Student: How does a binder hold a surface where oily side chains sit right beside polar and charged ones? Grease wants to be covered, while charges want partners. The target here is bL21, a protein of the large ribosomal subunit, from the Parcubacteria group, and the binder is a nanobody. Both chains are numbered sequentially.
Target sequence: MDFAIIQTYGKQYTVAEGDVIKLSVRMEENSKTMNFDEVLLVHKDGKTVVGKPFISNASVAGEVVDQGRDRKIIIFKYKPKKRYRVTRGHRQDFARVKIGKITA
Starting nanobody: QVQLQESGGGLVQSGGSLRLSCAASRNILSFVLMGWYRQAPGNQRELVASILLDGSTVYVDSVKGRFTISRDIAENTVYLQMNSLNPEDTAVYYCKGIERRRGEWDDYWGKGTQVTVSS

Modelled complex:
Amino acid sequence: MDFAIIQTYGKQYTVAEGDVIKLSVRMEENSKTMNFDEVLLVHKDGKTVVGKPFISNASVAGEVVDQGRDRKIIIFKYKPKKRYRVTRGHRQDFARVKIGKITA
Amino acid sequence: QVQLQESGGGLVQSGGSLRLSCAASRNILSFVLMGWYRQAPGNQRELVASILLDGSTVYVDSVKGRFTISRDIAENTVYLQMNSLNPEDTAVYYCKGIERRRGEWDDYWGKGTQVTVSS
């Protein structure tokens, strides 16, 4: 099967066409597409190419299928005898991106 | 459930050779890709060499011509022959396997083996 390893926003993802990945990013409100050009490895049509660190002229198409904000709550591991809960409302922007064509 | 066990690391003088082994607890043909990564102190873990299900191999430029990845399917083992070692090759070397199951990608890592090249 065809697949690629991409790097985006400091993380690496192994992806195939049709996969959905979740990115911690803020998207422009009108953005519907992304293009991933930091491609570390492509396996396509029985051939494999590795980058140096990125493959020249390789790309992976993406379609933004969802976006929003998560609430991130930091919870300390230790629990006092009485329940104290400190909740800080941190919002983490996200986008869900459906992987499209892998070009190399 | 999947276990990858590296061996063959150690201390070697510059110009020397080492052969790393990665024994898998599962048939290595179940992985779409197996490979070797390395991590020097203070650096990100980086790809060194990979072998794919069809037996094809790829190398990063810094090791091309010096390192050879290979496999023995009957022994469920992947090897990295490292020749002409220099101090910049000093790192912890990790075996990695990538499997696609039920529409999901699963990455498996060994615990790593230290390679130290003295000048």

Tutor: One caution first: the structures and binding effects discussed here are all computed, and none has been measured. The starting nanobody also has no confidently modelled pose, so its contacts can't be listed yet.

Student: Then trial 1 changes two binder residues: leucine 33 to serine in CDR1 and serine 56 to arginine in CDR2. What happens?

Tutor: Predicted affinity decreases, and the start remains the running best. The pose is still unclear, so the contacts don't explain the drop, and the two mutations can't be told apart.

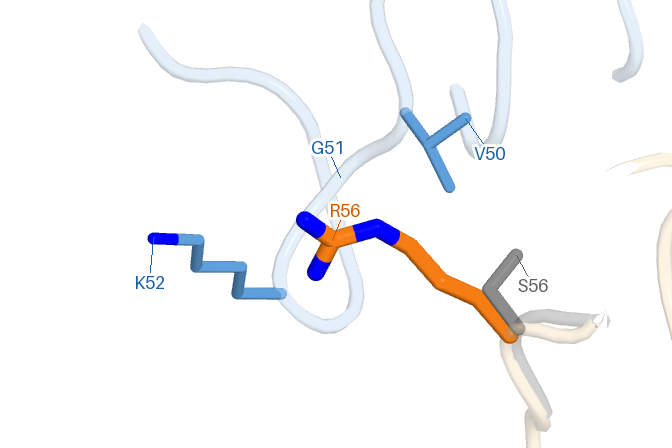
Close-up of leucine 33 to serine with serine 56 to arginine, showing the serine 56 to arginine site near the target's Val50, Gly51 and Lys52, with the old side chain gray, the new one orange and the target's residues blue; the old binder is laid onto the new pose. In every panel, a dashed line is a polar contact in that particular model; a bond that most other predictions lack is treated as absent in the text.

Student: Trial 2 stays in CDR2, with leucine 52 to isoleucine and serine 56 to threonine. Again, no reliable contacts are known for the old residues.

Tutor: The prediction hardly moves, so the running best is unchanged. Both swaps are conservative: isoleucine is as oily as leucine, and threonine keeps serine's hydroxyl. That probably accounts for the small effect.

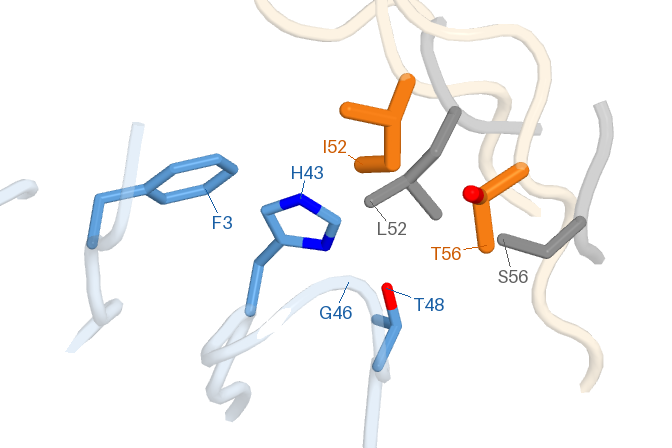
Close-up of leucine 52 to isoleucine and serine 56 to threonine, with the target's Phe3, His43, Gly46 and Thr48.

Student: Trial 3 is a single mutation in CDR1, leucine 33 to isoleucine. The two side chains are equally oily and differ only in shape. Does that matter?

Tutor: It comes out behind in the prediction, and leucine stays. With no dependable pose on either side, the contacts offer no reason.

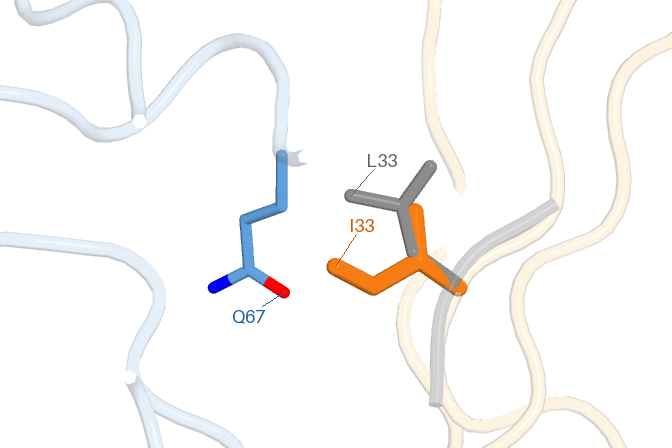
Close-up of leucine 33 to isoleucine, with the target's Gln67 and the old binder laid onto the new pose.

Student: Trial 4 pairs leucine 52 to arginine in CDR2 with arginine 100 to glutamate in CDR3. One adds a positive charge and the other reverses one.

Tutor: The pair is expected to reduce affinity, so neither mutation is kept. Shifting charge at two places could well be costly, but that is an inference, and the trial doesn't say which change matters.

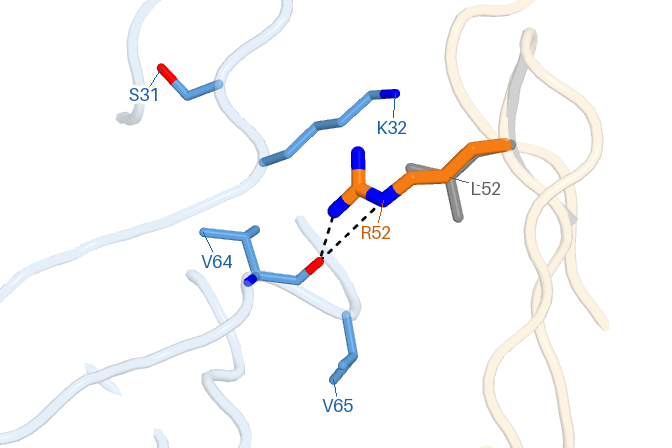
Close-up of leucine 52 to arginine, from the pair with arginine 100 to glutamate, with the target's Ser31, Lys32, Val64 and Val65 and the old binder laid onto the new pose.

Student: In trial 5, tyrosine 59 in CDR2 becomes leucine, and arginine 100 becomes asparagine, which is polar but neutral.

Tutor: This one also falls behind the running best in the prediction. Asparagine can't supply arginine's positive charge, which may contribute, though the tyrosine 59 change clouds the picture.

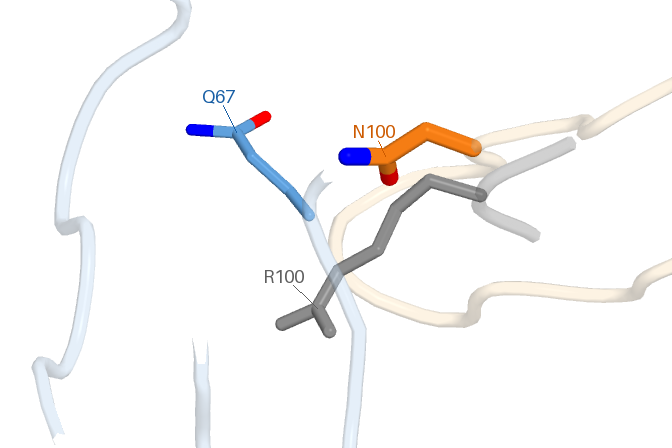
Close-up of arginine 100 to asparagine, from the pair with tyrosine 59 to leucine, with the target's Gln67 and the old binder laid onto the new pose.

Student: Trial 6 returns to CDR1 alone: leucine 33 to tyrosine, a larger side chain with a ring and a hydroxyl.

Tutor: Predicted affinity decreases, and leucine 33 is retained. Tyrosine is bulkier and more polar, but isoleucine is neither and also loses here, so those traits can't be the whole story.

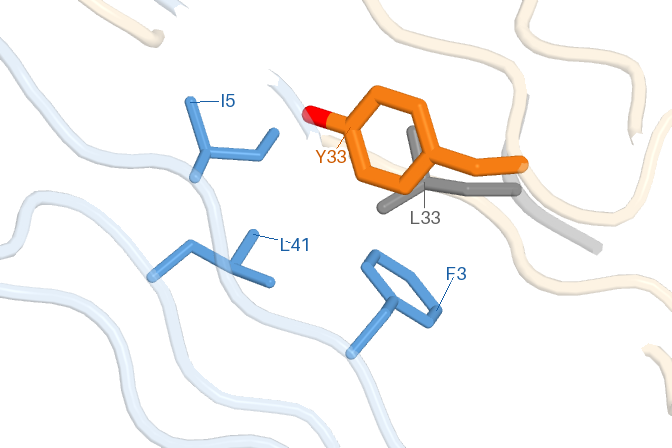
Close-up of leucine 33 to tyrosine, with the target's Phe3, Ile5 and Leu41.

Student: For trial 7, CDR2 takes leucine 52 to tyrosine and aspartate 54 to arginine, so a negative charge becomes positive.

Tutor: The double mutant is expected to reduce affinity, and the start is still the running best. No confident contacts exist to explain it, and the two effects stay entangled.

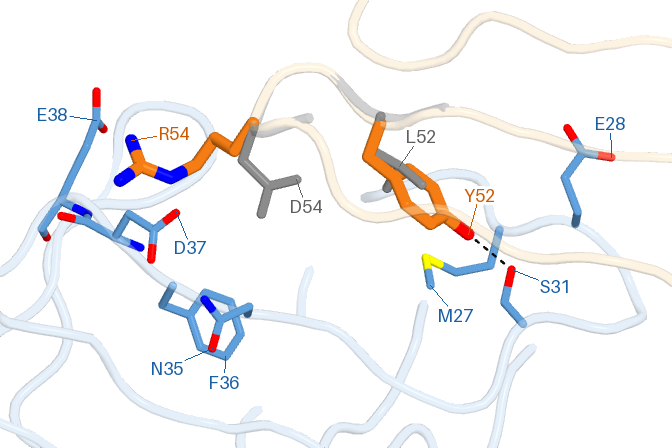
Close-up of leucine 52 to tyrosine and aspartate 54 to arginine, with target residues including Glu28, Asn35, Asp37 and Glu38 and the old binder laid onto the new pose.

Student: Trial 8 is lysine 96 to arginine in CDR3. The charge is the same, so would anything change?

Tutor: It comes out ahead in the prediction, and arginine 96 is carried forward. A confident pose now appears, in which Arg96 makes only light contact with the target's Ile5 and Gln12. Since charge is conserved, arginine's larger head group may be what helps, though such slight contact explains little.

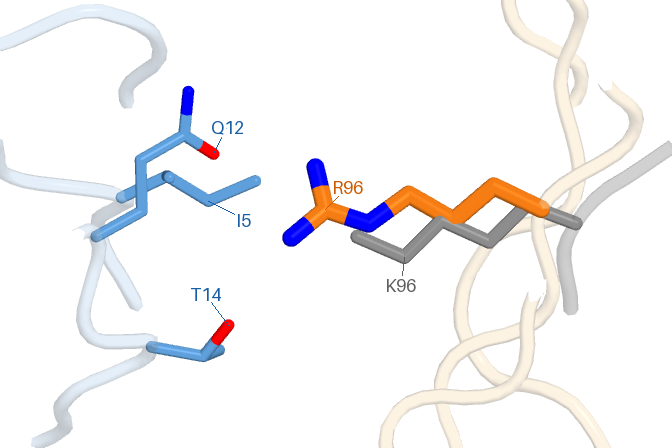
Close-up of lysine 96 to arginine, with the target's Ile5, Gln12 and Thr14.

Student: So contacts can be read now. In the running best, the binder's Trp105, in CDR3, lies against the target's Met1, Phe3, Thr14 and Val15. It also hydrogen-bonds to Asp19 and to the backbone of Thr14. Trial 9 is tryptophan 105 to threonine.

Tutor: Predicted affinity drops sharply, and tryptophan stays. The confident pose is lost with it. Threonine is probably too small to cover the surface that the broad aromatic ring covered.

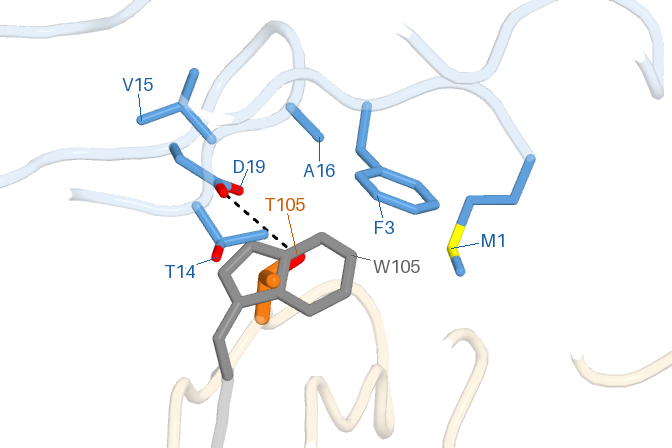
Close-up of tryptophan 105 to threonine, with target residues including Met1, Phe3, Thr14 and Asp19.

Student: Trial 10 changes two CDR3 neighbors: isoleucine 98 to arginine and arginine 100 to tyrosine. Ile98 lightly touches the target's Ile5 and Thr14, while Arg100 rests on Met1 and forms a salt bridge with Asp19.

Tutor: The pair falls far behind in the prediction, so both original residues remain. No confident pose survives. Tyrosine has no positive charge to pair with the target's Asp19, a likely part of the loss, but arginine 98 could share the blame.

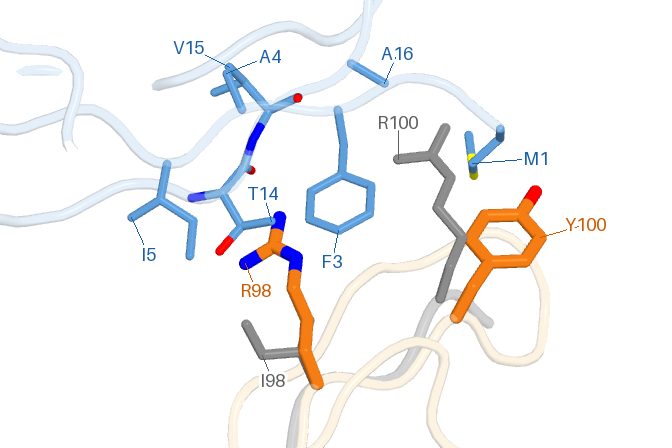
Close-up of isoleucine 98 to arginine and arginine 100 to tyrosine, with target residues including Met1, Phe3, Ile5 and Thr14 and the variant laid onto the earlier design's pose.

Student: Trial 11 combines leucine 33 to serine with leucine 52 to histidine. Leu33 sits against the target's Phe3 and Leu41, and Leu52 against His43 and Thr48.

Tutor: A large loss of affinity is predicted, and both leucines stay. The pose is again uncertain. Two oily side chains give way to more polar ones, which plausibly weakens the hold on this greasy patch, but the shares can't be divided.

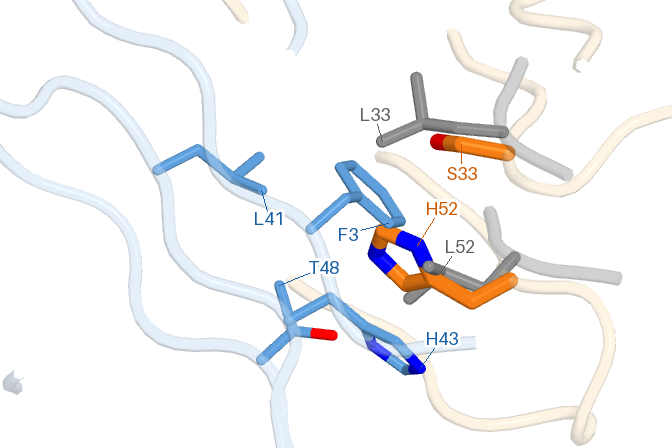
Close-up of leucine 33 to serine and leucine 52 to histidine, with the target's Phe3, Leu41, His43 and Thr48.

Student: Trial 12 trims CDR2 twice: leucine 52 to valine and valine 58 to glycine. Leu52 has the contacts just described, and Val58 lies against the target's Thr48 and Val50.

Tutor: Predicted affinity increases by a wide margin, and both mutations join arginine 96 in the running best. Val52 now meets Phe3 and His43, while Gly58 only grazes Thr48 and Val50. Elsewhere, the binder's Leu47 gains contact with Leu41, Asp54 hydrogen-bonds to His43, and Ser56 hydrogen-bonds to the backbone of Gly46. Smaller side chains may let CDR2 settle better, but the trial doesn't separate the two.

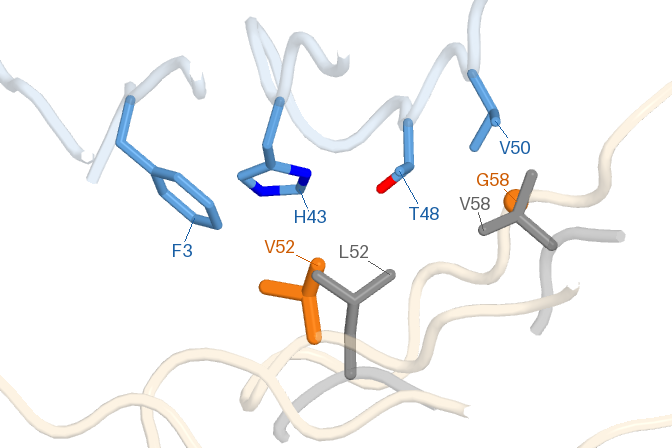
Close-up of leucine 52 to valine and valine 58 to glycine, with the target's Phe3, His43, Thr48 and Val50.

Student: Trial 13 brings back leucine 33 to isoleucine, now with leucine 53 to serine in CDR2. Leu33 touches Phe3 and Leu41 of the target, and Leu53 has no lasting contact with it.

Tutor: The pair is expected to enhance affinity, so both mutations are carried forward. Ile33 keeps the same two contacts, and Ser53 still has none. The gains lie in CDR3, where Arg96 hydrogen-bonds to the target's Gln12 and Ile98 settles against Thr14. Why these changes produce those gains isn't clear from the contacts. Isoleucine 33 lost on its own in the starting design, so its partner or the altered background may matter.

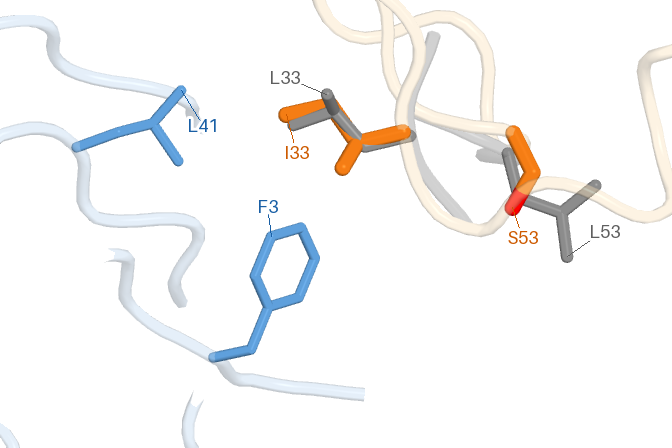
Close-up of leucine 33 to isoleucine and leucine 53 to serine, with the target's Phe3 and Leu41.

Student: Trial 14 is aspartate 54 to serine plus serine 56 to phenylalanine. Asp54 hydrogen-bonds to the target's His43. Ser56 hydrogen-bonds to Thr48 and to the backbones of Gly46 and Thr48.

Tutor: It comes out far behind in the prediction, and the running best keeps both residues. Ser54 has no steady contact, Phe56 only brushes Gly46 and Thr48, and the binder's Leu47 loses Leu41. Phenylalanine's side chain can't replace serine's hydrogen bonds, a probable factor, though the aspartate change contributes an unknown share.

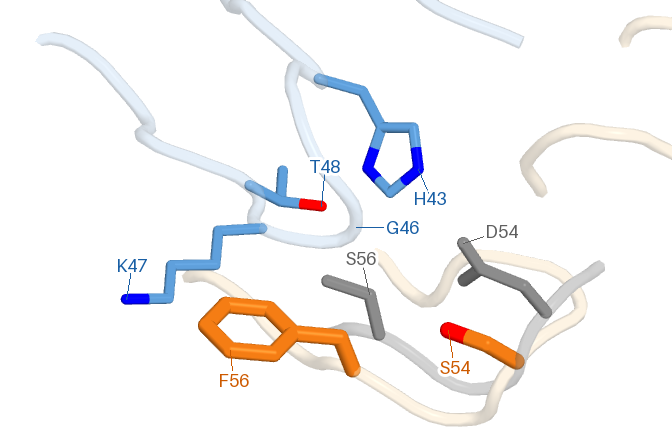
Close-up of aspartate 54 to serine and serine 56 to phenylalanine, with the target's His43, Gly46, Lys47 and Thr48.

Student: Trial 15 tests CDR3 with isoleucine 98 to glutamine. Ile98 rests against the target's Thr14.

Tutor: Predicted affinity is essentially unchanged, so isoleucine stays. Gln98 keeps that contact and adds a hydrogen bond to Thr14, while the binder's Val32 gains contact with Met1. Perhaps the polar gain merely offsets the loss of an oily side chain.

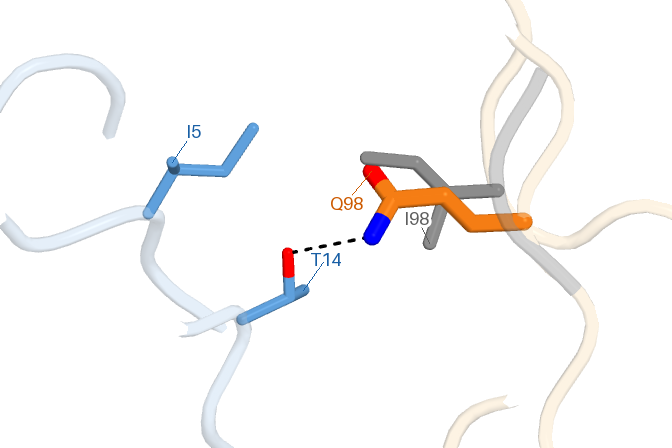
Close-up of isoleucine 98 to glutamine, with the target's Ile5 and Thr14.

Student: Trial 16 takes valine 52 back to leucine and changes serine 56 to arginine. Val52 touches the target's Phe3 and His43, and Ser56 has the hydrogen bonds already described.

Tutor: Affinity is predicted to fall steeply, and valine and serine remain. The confident pose disappears. Arginine is much larger than serine and lacks its hydroxyl, which may disrupt this spot, but the return to leucine could also contribute.

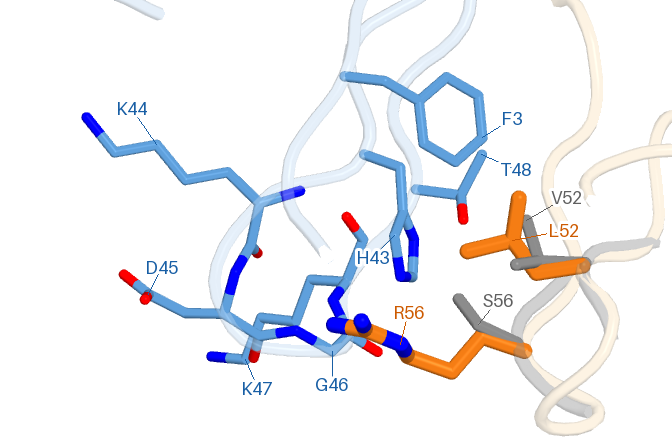
Close-up of valine 52 to leucine and serine 56 to arginine, with target residues including Phe3, His43, Gly46 and Thr48 and the variant laid onto the earlier design's pose.

Student: Trial 17 joins serine 56 to phenylalanine with tryptophan 105 to tyrosine. Trp105 now lies against the target's Phe3 and Thr14, still hydrogen-bonded to Asp19 and the backbone of Thr14. Ser56 is as before.

Tutor: This pair, too, is expected to reduce affinity greatly, and the running best stands. No confident pose remains. Tyrosine is aromatic but smaller than tryptophan, and phenylalanine lacks serine's hydroxyl. Either could hurt, and the trial can't rank them.

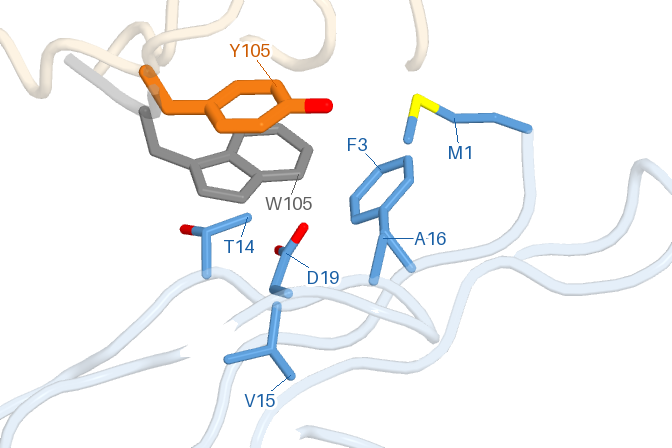
Close-up of tryptophan 105 to tyrosine, from the pair with serine 56 to phenylalanine, with target residues including Met1, Phe3, Thr14 and Asp19 and the variant laid onto the earlier design's pose.

Student: Which design finishes as the overall best?

Tutor: The one from trial 13, carrying isoleucine 33, valine 52, serine 53, glycine 58 and arginine 96. Its predicted affinity is far above the start's, and its modelled interface is confident.
Final nanobody: QVQLQESGGGLVQSGGSLRLSCAASRNILSFVIMGWYRQAPGNQRELVASIVSDGSTGYVDSVKGRFTISRDIAENTVYLQMNSLNPEDTAVYYCRGIERRRGEWDDYWGKGTQVTVSS

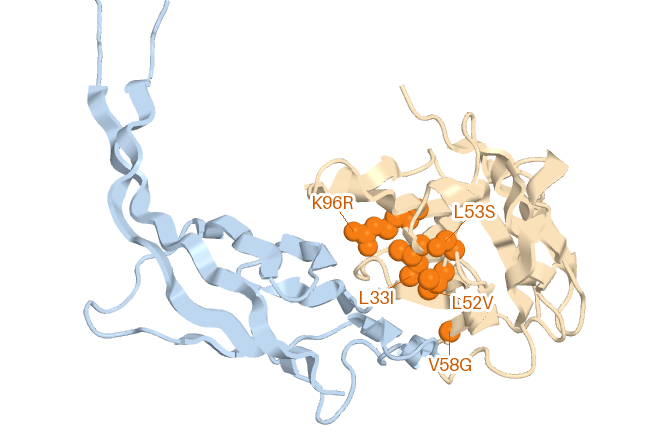
The whole final complex, with the target pale blue, the binder pale orange and the side chains that differ from the start shown as orange spheres.

Student: What, then, does this target want from a binder?

Tutor: The predictions favor an oily core with polar anchors around it. In CDR3, keep tryptophan at 105, against the target's Phe3 and Thr14 and bonded to Asp19: threonine alone is very costly, and tyrosine fails in a pair. Position 100 favors arginine, whose positive charge meets Asp19. Glutamate, asparagine and tyrosine all lose there, though always alongside another mutation. Arginine beats lysine at 96, while 98 accepts isoleucine or glutamine about equally.

Student: And the other two loops?

Tutor: Position 33 favors an aliphatic side chain against Phe3 and Leu41. Tyrosine loses alone and serine loses in pairs, while the choice between leucine and isoleucine seems to depend on the background. At 52, compact valine suits Phe3 and His43; arginine, tyrosine and histidine appear only in losing pairs. Position 56 favors a small hydroxyl side chain near Gly46 and Thr48: threonine is tolerated in a pair, while arginine and phenylalanine occur only in losing ones. Aspartate 54 is worth keeping for His43, though its replacements were never tested alone. Glycine 58 and serine 53 each arrived with a partner, so their own value remains open. Above all, the predictions advise against trading the oily contacts for polar groups, or the small hydroxyl at 56 for bulk.